# Reading a nanobody's interface with a YdhG-like protein

The surface this nanobody covers is a stretch of strands bordered by helices and loops, mixing aromatic, aliphatic and charged side chains. It belongs to a YdhG-like domain-containing protein from a Flavobacteriaceae bacterium.

Target: MLTSASFDELLELTEEHLKPILMGLRQLILAQDPQACEVVRLGDRAASYGIGPKRMSEAYVYILPYTNWVNLGFYQGVKFLEHSQLLEGNGKRLRHIKIRTIAQLQDEELKRLLDIAIIERKAALKL

Starting nanobody: QVQLVESGGGLVQAGGSLRLSCAASGRTLSNNTMAWFRQAPGKEREFVAAVSDGDETYYADSVKGRFTISRDNAKNTVFLQMNSLKPEDTAVYYCAALFPDADTLTPESVAYWGQGTQVTVSS

Predicted complex (target, then binder):
Amino acid sequence: MLTSASFDELLELTEEHLKPILMGLRQLILAQDPQACEVVRLGDRAASYGIGPKRMSEAYVYILPYTNWVNLGFYQGVKFLEHSQLLEGNGKRLRHIKIRTIAQLQDEELKRLLDIAIIERKAALKL
Amino acid sequence: QVQLVESGGGLVQAGGSLRLSCAASGRTLSNNTMAWFRQAPGKEREFVAAVSDGDETYYADSVKGRFTISRDNAKNTVFLQMNSLKPEDTAVYYCAALFPDADTLTPESVAYWGQGTQVTVSS
Repeated sequence: MLTSASFDELLELTEEHLKPILMGLRQLILAQDPQACEVVRLGDRAASYGIGPKRMSEAYVYILPYTNWVNLGFYQGVKFLEHSQLLEGNGKRLRHIKIRTIAQLQDEELKRLLDIAIIERKAALKL
Repeated sequence: QVQLVESGGGLVQAGGSLRLSCAASGRTLSNNTMAWFRQAPGKEREFVAAVSDGDETYYADSVKGRFTISRDNAKNTVFLQMNSLKPEDTAVYYCAALFPDADTLTPESVAYWGQGTQVTVSS
């Protein structure tokens, strides 16, 4: 498993029982998009994944460890509500899924939502 | 690193007013929901008031109509105007910055805490 120095710093800030979830989400995202641009922002305590490094226009998902779960966030999540009942949140565009257990990473709906989010951002940027 | 510093606490008689301030440093928090929590002796820390990045405000039922939260993003500062104070408002008041994607107004949603300021309301 390969982690960057910046991701390792996020991992250090992550509760011990959540580290397998954070690493597992990272692996799932990079498996779906090996060319993902990972940006770790320690001020937000999050890592974002996008077509490029810009959070507001180029990122499709992020991972953010809370105390008792990891948010898998979807920057355009409001567009995907008809595709899944897993999405939570009340922001203008942002939705997330709370990942509380490693077993949740086996849910095929996560992989499907990740694919939808990656495709949406590529289409939006005309790639 | 983000730091939140509260001021304006003190001793006040019931029916009086206080204005709390929270100065943020280290980064701009204009995209964060900012909140006040309080903790009375022997009790859990509880939500008091919040202001979103879109300037929407939220209040605990116990303080509605008496407290007003506001923010000044140019000064990176959050305020809590407390009117008609009651002895049960006595607590340490904490400034808080919530995670940008927080969907609850609970301590679990807080990314950064201030050190707290004491408010004591005498009868």

All structures and outcomes here are computed predictions, untested by experiment. Numbering runs sequentially along each chain and follows no antibody scheme. Each variant makes replacements in the incumbent, the best binder so far.

## 1. p.Phe99Gly

Phe99, in the binder's CDR3 loop, rests against target Arg45, Leu64 and Tyr66. Is binding lost with glycine here?

Result: Yes, predicted binding declines sharply. No reliable pose emerges, suggesting that this design depends on the ring as an anchor.

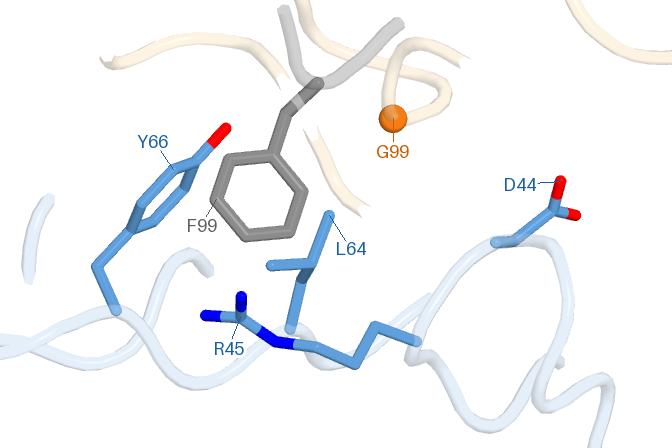
p.Phe99Gly with target Arg45, Leu64 and Tyr66, showing the old side chain in gray, the new in orange and the target in blue. Each close-up shows one of several predicted models, with close polar atoms joined by dashes; only those that persist from model to model count as bonds in the text.

## 2. p.Phe99Pro and p.Ser109Arg

Phe99 is replaced again, together with CDR3's Ser109, which grazes target Tyr66. How does the pair alter recognition?

Result: Predicted recognition worsens greatly, and the binder's placement is uncertain. Losing the ring may contribute, but neither replacement is isolated.

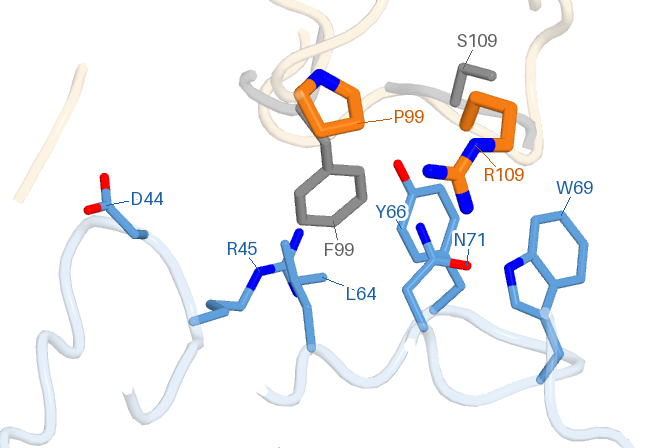
p.Phe99Pro and p.Ser109Arg, overlaid on the earlier pose, with target Arg45, Leu64 and Tyr66.

## 3. p.Pro100Phe and p.Tyr112Trp

In CDR3, Pro100 has no lasting contact, while Tyr112 hydrogen-bonds to the backbone of target Gly43. How does this variant fare against the incumbent?

Result: It fares better in prediction, and both replacements carry forward. Phe100 nestles against target Asp44, Ala46, Tyr62, Leu64 and Leu94, while binder Trp112 and Arg27 lean on target Gly43. Covering that largely hydrophobic patch plausibly helps, though the credit cannot be divided.

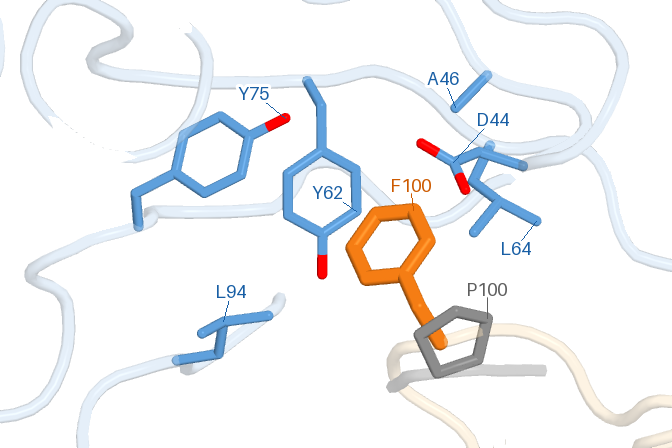
p.Pro100Phe with target Asp44, Ala46, Tyr62, Leu64 and Leu94.

## 4. p.Leu29His

CDR1's Leu29 makes no consistent contact. If we swap in histidine, does the binder hold on any differently?

Result: Yes, it is predicted to hold on better and becomes the incumbent. His29 lies against target Arg41 and makes a backbone hydrogen bond with target Arg55. A polar ring may suit these charged neighbours better than leucine.

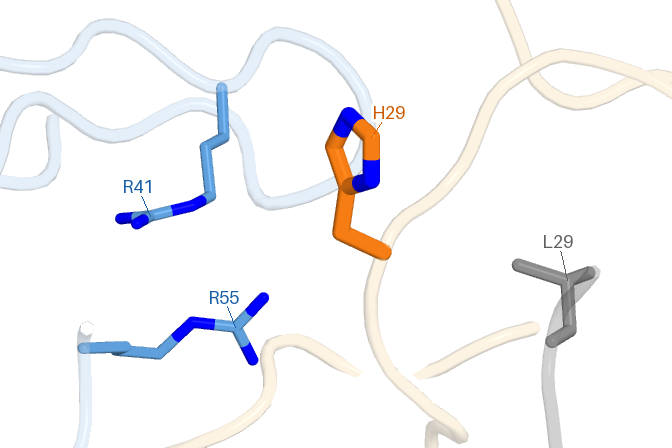
p.Leu29His with target Arg41 and Arg55, the old binder overlaid on the new pose.

## 5. p.Ser30Asp and p.Asp101Leu

CDR1's Ser30 hydrogen-bonds to target Asp44, and CDR3's Asp101 to target Tyr62, Tyr66 and Asn71. Are these replacements a help, a hindrance or neither?

Result: A large predicted hindrance. The binder shifts, Asp30 finds no partner, and Leu101 meets target Asp44, Tyr62 and Tyr75, with a backbone hydrogen bond to Tyr62. Leucine cannot reproduce aspartate's polar network, and Asp30 may repel target Asp44; either could matter.

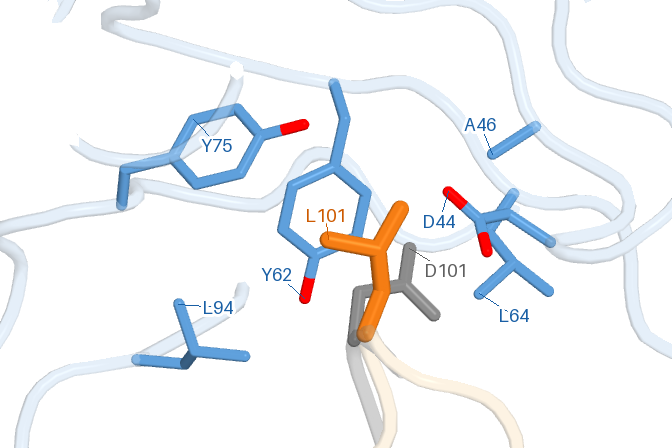
p.Asp101Leu with target Asp44, Tyr62 and Tyr75, the old binder overlaid on the new pose.

## 6. p.Arg27His and p.Phe100Tyr

CDR1's Arg27 now only brushes target Gly43, while Phe100 covers the hydrophobic patch. Is binding lost with these replacements?

Result: Yes, predicted binding declines. His27 lacks a stable contact. Tyr100 keeps target Asp44 and Leu64 and hydrogen-bonds to Tyr75, but leaves Ala46, Tyr62 and Leu94, perhaps a poor trade.

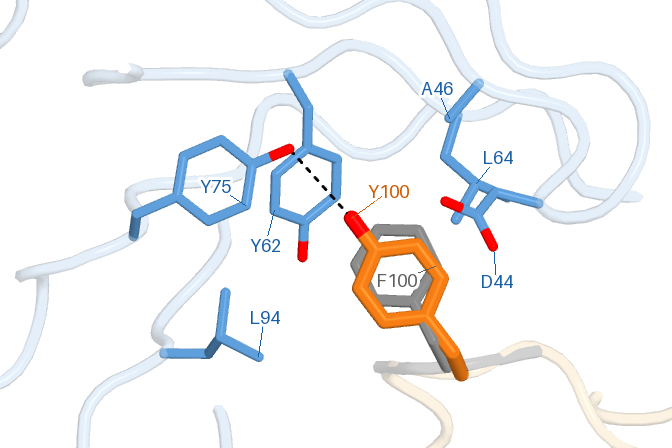
p.Phe100Tyr with target Asp44, Leu64 and Tyr75.

## 7. p.Phe99Gly and p.Phe100Pro

These adjacent binder rings both touch target Leu64, with Phe99 also reaching Arg45 and Tyr66. How does replacing both alter recognition?

Result: Modelled recognition worsens greatly. Gly99 only skims target Tyr66, and Pro100 retains just target Asp44 and Leu64. With neither ring, the loop probably buries too little hydrophobic surface.

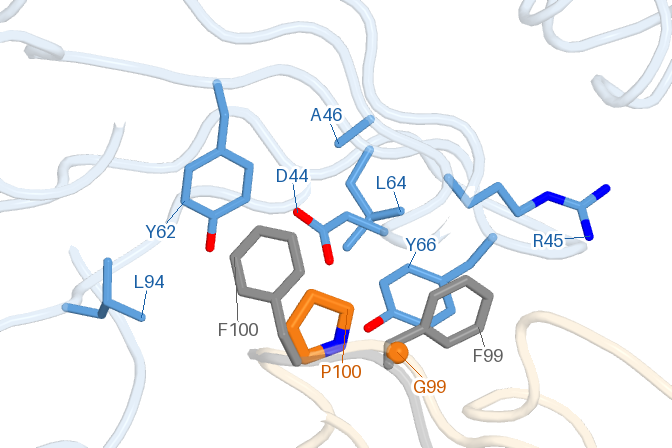
p.Phe99Gly and p.Phe100Pro with target Asp44, Leu64 and Tyr66.

## 8. p.Phe99Gly

Phe99 still lies against target Arg45, Leu64 and Tyr66, with binder Phe100 next door. How does glycine alone fare against this incumbent?

Result: It is predicted to fare better and is kept. Gly99 hardly reaches target Tyr66, but binder Ala102 gains a backbone hydrogen bond to that residue, and binder Asp103 regains a hydrogen bond to target His96.

The same replacement is very damaging in variant 1. Possibly, once Phe100 supplies an anchor, glycine's flexibility lets the loop settle. A replacement's value depends on the sequence around it.

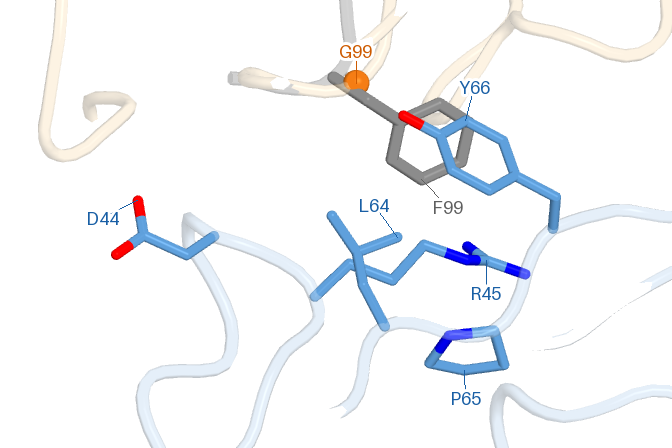
p.Phe99Gly with target Arg45, Leu64 and Tyr66.

## 9. p.Glu108Asp

CDR3's Glu108 leans on target Trp69. If we swap in the shorter acid, does the binder hold on differently?

Result: Not really; the predicted hold is about the same, so Glu108 stays. Asp108 keeps target Trp69 and adds a hydrogen bond to target Asn68, without evident benefit.

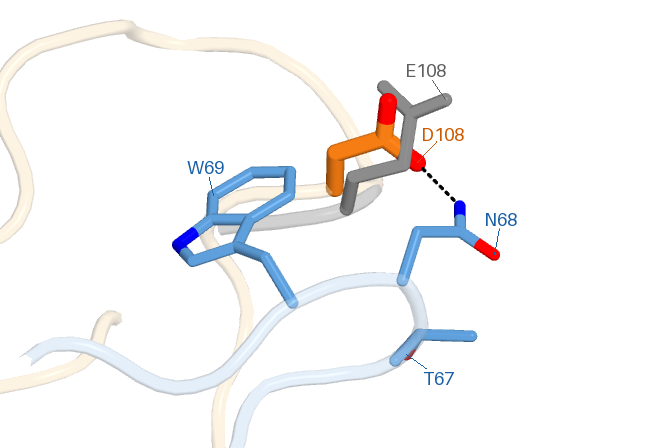
p.Glu108Asp with target Asn68 and Trp69.

## 10. p.Phe100Lys and p.Glu108Ile

Binder Phe100 sits on the hydrophobic patch, and Glu108 on target Trp69. Is this pair a help, a hindrance or neither?

Result: A severe hindrance to predicted binding, leaving no dependable pose. Lysine's charge probably suits the patch badly, although isoleucine may share the blame.

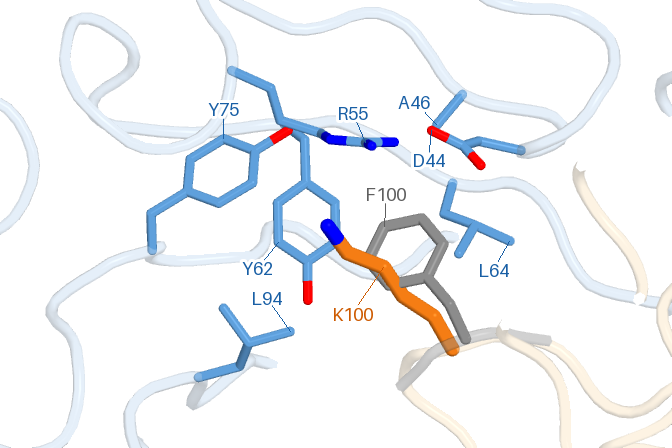
p.Phe100Lys, overlaid on the earlier pose, with target Tyr62, Leu64 and Leu94.

## 11. p.Asp101Asn

Binder Asp101 hydrogen-bonds to target Tyr62, Tyr66 and Asn71. Is binding lost with the matching amide?

Result: Yes, predicted binding declines steeply, and the binder cannot be placed reliably. Asparagine keeps the size but removes the charge and turns an acceptor into a donor, so this network likely needs a carboxylate.

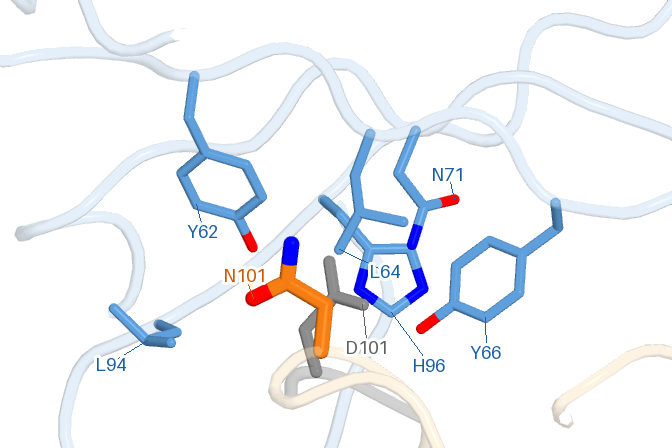
p.Asp101Asn, overlaid on the earlier pose, with target Tyr62, Tyr66 and Asn71.

## 12. p.Gly99Asp

Binder Gly99 only grazes target Tyr66. How does aspartate alter recognition?

Result: Computed recognition is far worse, with no trustworthy pose. A charge near target Leu64, or reduced loop flexibility, could be responsible.

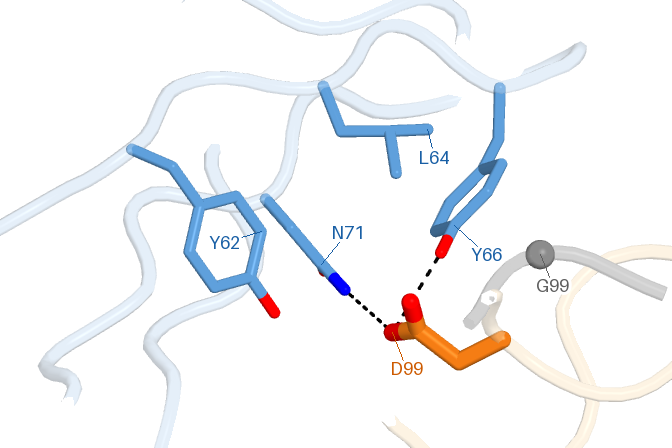
p.Gly99Asp with target Tyr62, Leu64 and Tyr66.

## 13. p.Ala111Tyr

CDR3's Ala111 makes a backbone hydrogen bond with target Arg45. How does tyrosine fare against the incumbent?

Result: It fares far worse in prediction. Yet Tyr111 keeps that bond, presses on target Arg45, Leu64 and Tyr66, and hydrogen-bonds to the backbone of target Pro65. These contacts do not explain the decline.

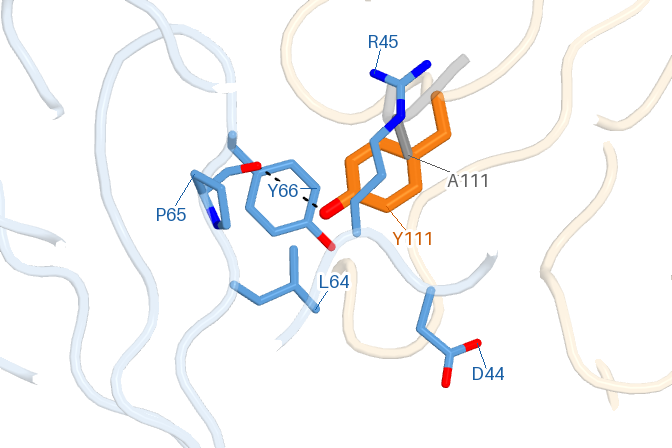
p.Ala111Tyr with target Arg45, Leu64, Pro65 and Tyr66.

## 14. p.Phe100Trp

Binder Phe100 touches target Asp44, Ala46, Tyr62, Leu64 and Leu94. If we swap in a larger ring, does the hold change?

Result: Yes, the predicted hold is much weaker. Trp100 loses target Asp44 and Ala46, although binder Ala102 now rests on target Tyr66. The indole may be too bulky to seat properly.

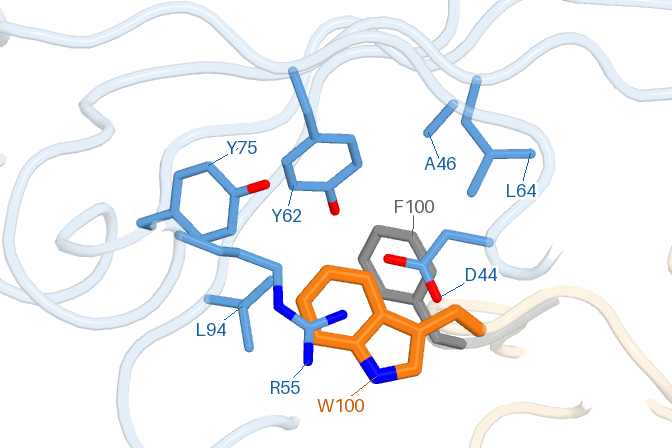
p.Phe100Trp with target Ala46, Tyr62, Leu64 and Leu94.

## 15. p.Phe100Tyr

This replacement adds only a hydroxyl to the binder's ring on the hydrophobic patch. Is it a help, a hindrance or neither?

Result: A predicted hindrance. Tyr100 retains only target Leu64 and Leu94. As in variant 6, accommodating the hydroxyl seems to cost ring contact.

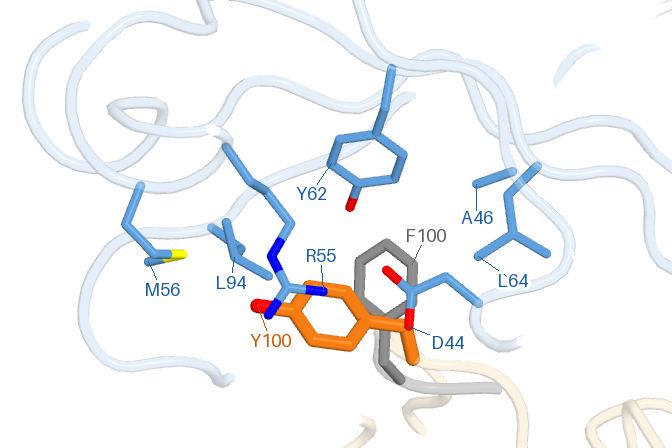
p.Phe100Tyr with target Tyr62, Leu64 and Leu94.

## 16. p.Asp101Asn and p.Ser109Ile

Binder Asp101 bonds to target Tyr62, Tyr66 and Asn71, while binder Ser109 brushes that same Tyr66. Is binding lost with both replaced?

Result: Yes, predicted binding falls sharply, and no convincing pose remains. Variant 11 suggests that asparagine alone suffices for this; isoleucine offers no rescue.

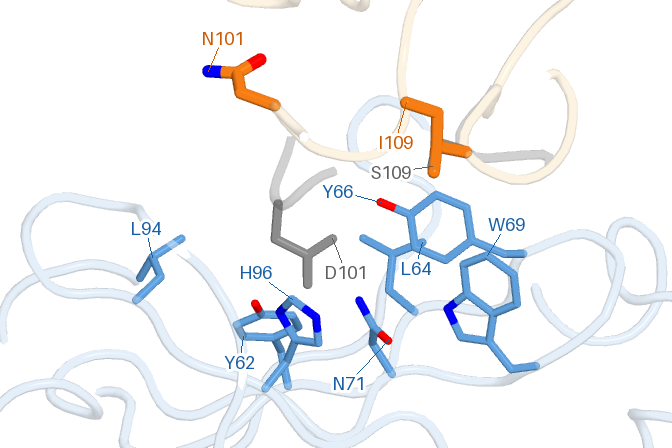
p.Asp101Asn and p.Ser109Ile, overlaid on the earlier pose, with target Tyr62, Tyr66 and Asn71.

## 17. p.Ser109Trp and p.Trp112Asp

Binder Ser109 skims target Tyr66, and binder Trp112 now rests on target Leu13 and Arg45. How does this pair alter recognition?

Result: Predicted recognition worsens greatly. The binder shifts: Trp109 meets target Met56, Tyr75 and Leu94, while Asp112 only grazes target Gly89, Asn90 and His96. Binder Ala102 and Asp103 lose their hydrogen bonds. Added bulk, the lost ring or both may displace the loop.

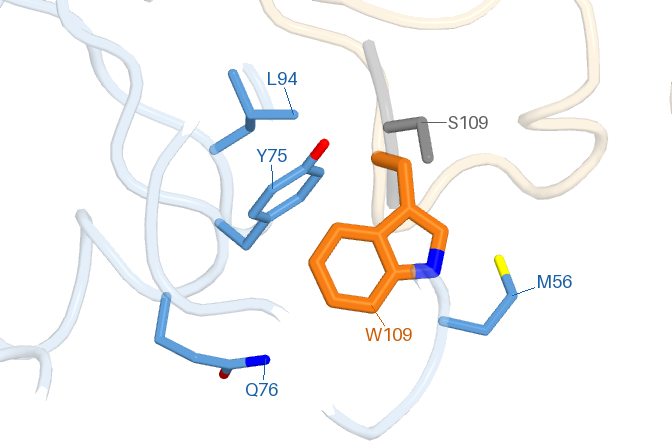
p.Ser109Trp with target Met56, Tyr75 and Leu94, the old binder overlaid on the new pose.

## What this target wants

The best design is variant 8, carrying p.Leu29His, p.Phe99Gly, p.Pro100Phe and p.Tyr112Trp. It is predicted to bind far better than the start, with a confidently modelled interface.

Final nanobody: QVQLVESGGGLVQAGGSLRLSCAASGRTHSNNTMAWFRQAPGKEREFVAAVSDGDETYYADSVKGRFTISRDNAKNTVFLQMNSLKPEDTAVYYCAALGFDADTLTPESVAWWGQGTQVTVSS

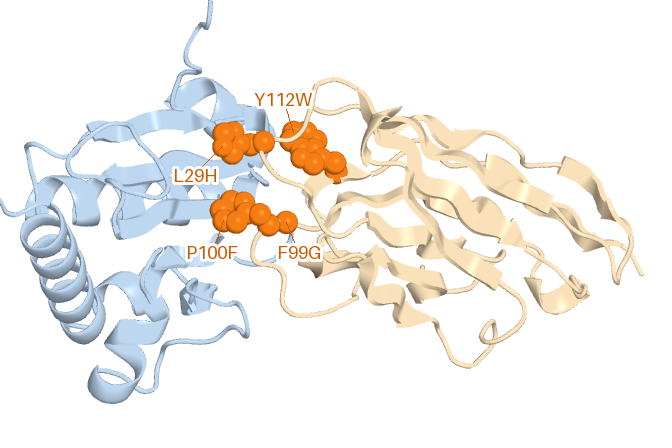
The final complex, with the target pale blue, the binder pale orange and side chains differing from the start as orange spheres.

The predictions favor an interface carried by CDR3. At its centre, binder position 100 prefers phenylalanine for the patch around target Leu64, and 101 needs aspartate for target Tyr62, Tyr66 and Asn71. Glycine at 99 is favored with Phe100 present, but not beside proline.

In support, binder Ala102 and Ala111 supply backbone hydrogen bonds, and Asp103 pairs with target His96 and Lys98 despite the target's nearby Glu88. Either acid at binder 108 suits target Trp69. Binder Trp112 covers target Leu13 and Arg45, though its contribution is never isolated. Histidine at binder 29 is also favored, although its contacts do not persist in the final model.

The predictions argue against tyrosine or tryptophan at binder position 100, losing the carboxylate at 101, aspartate at 99 and tyrosine at 111, where even added contacts accompany a much poorer design.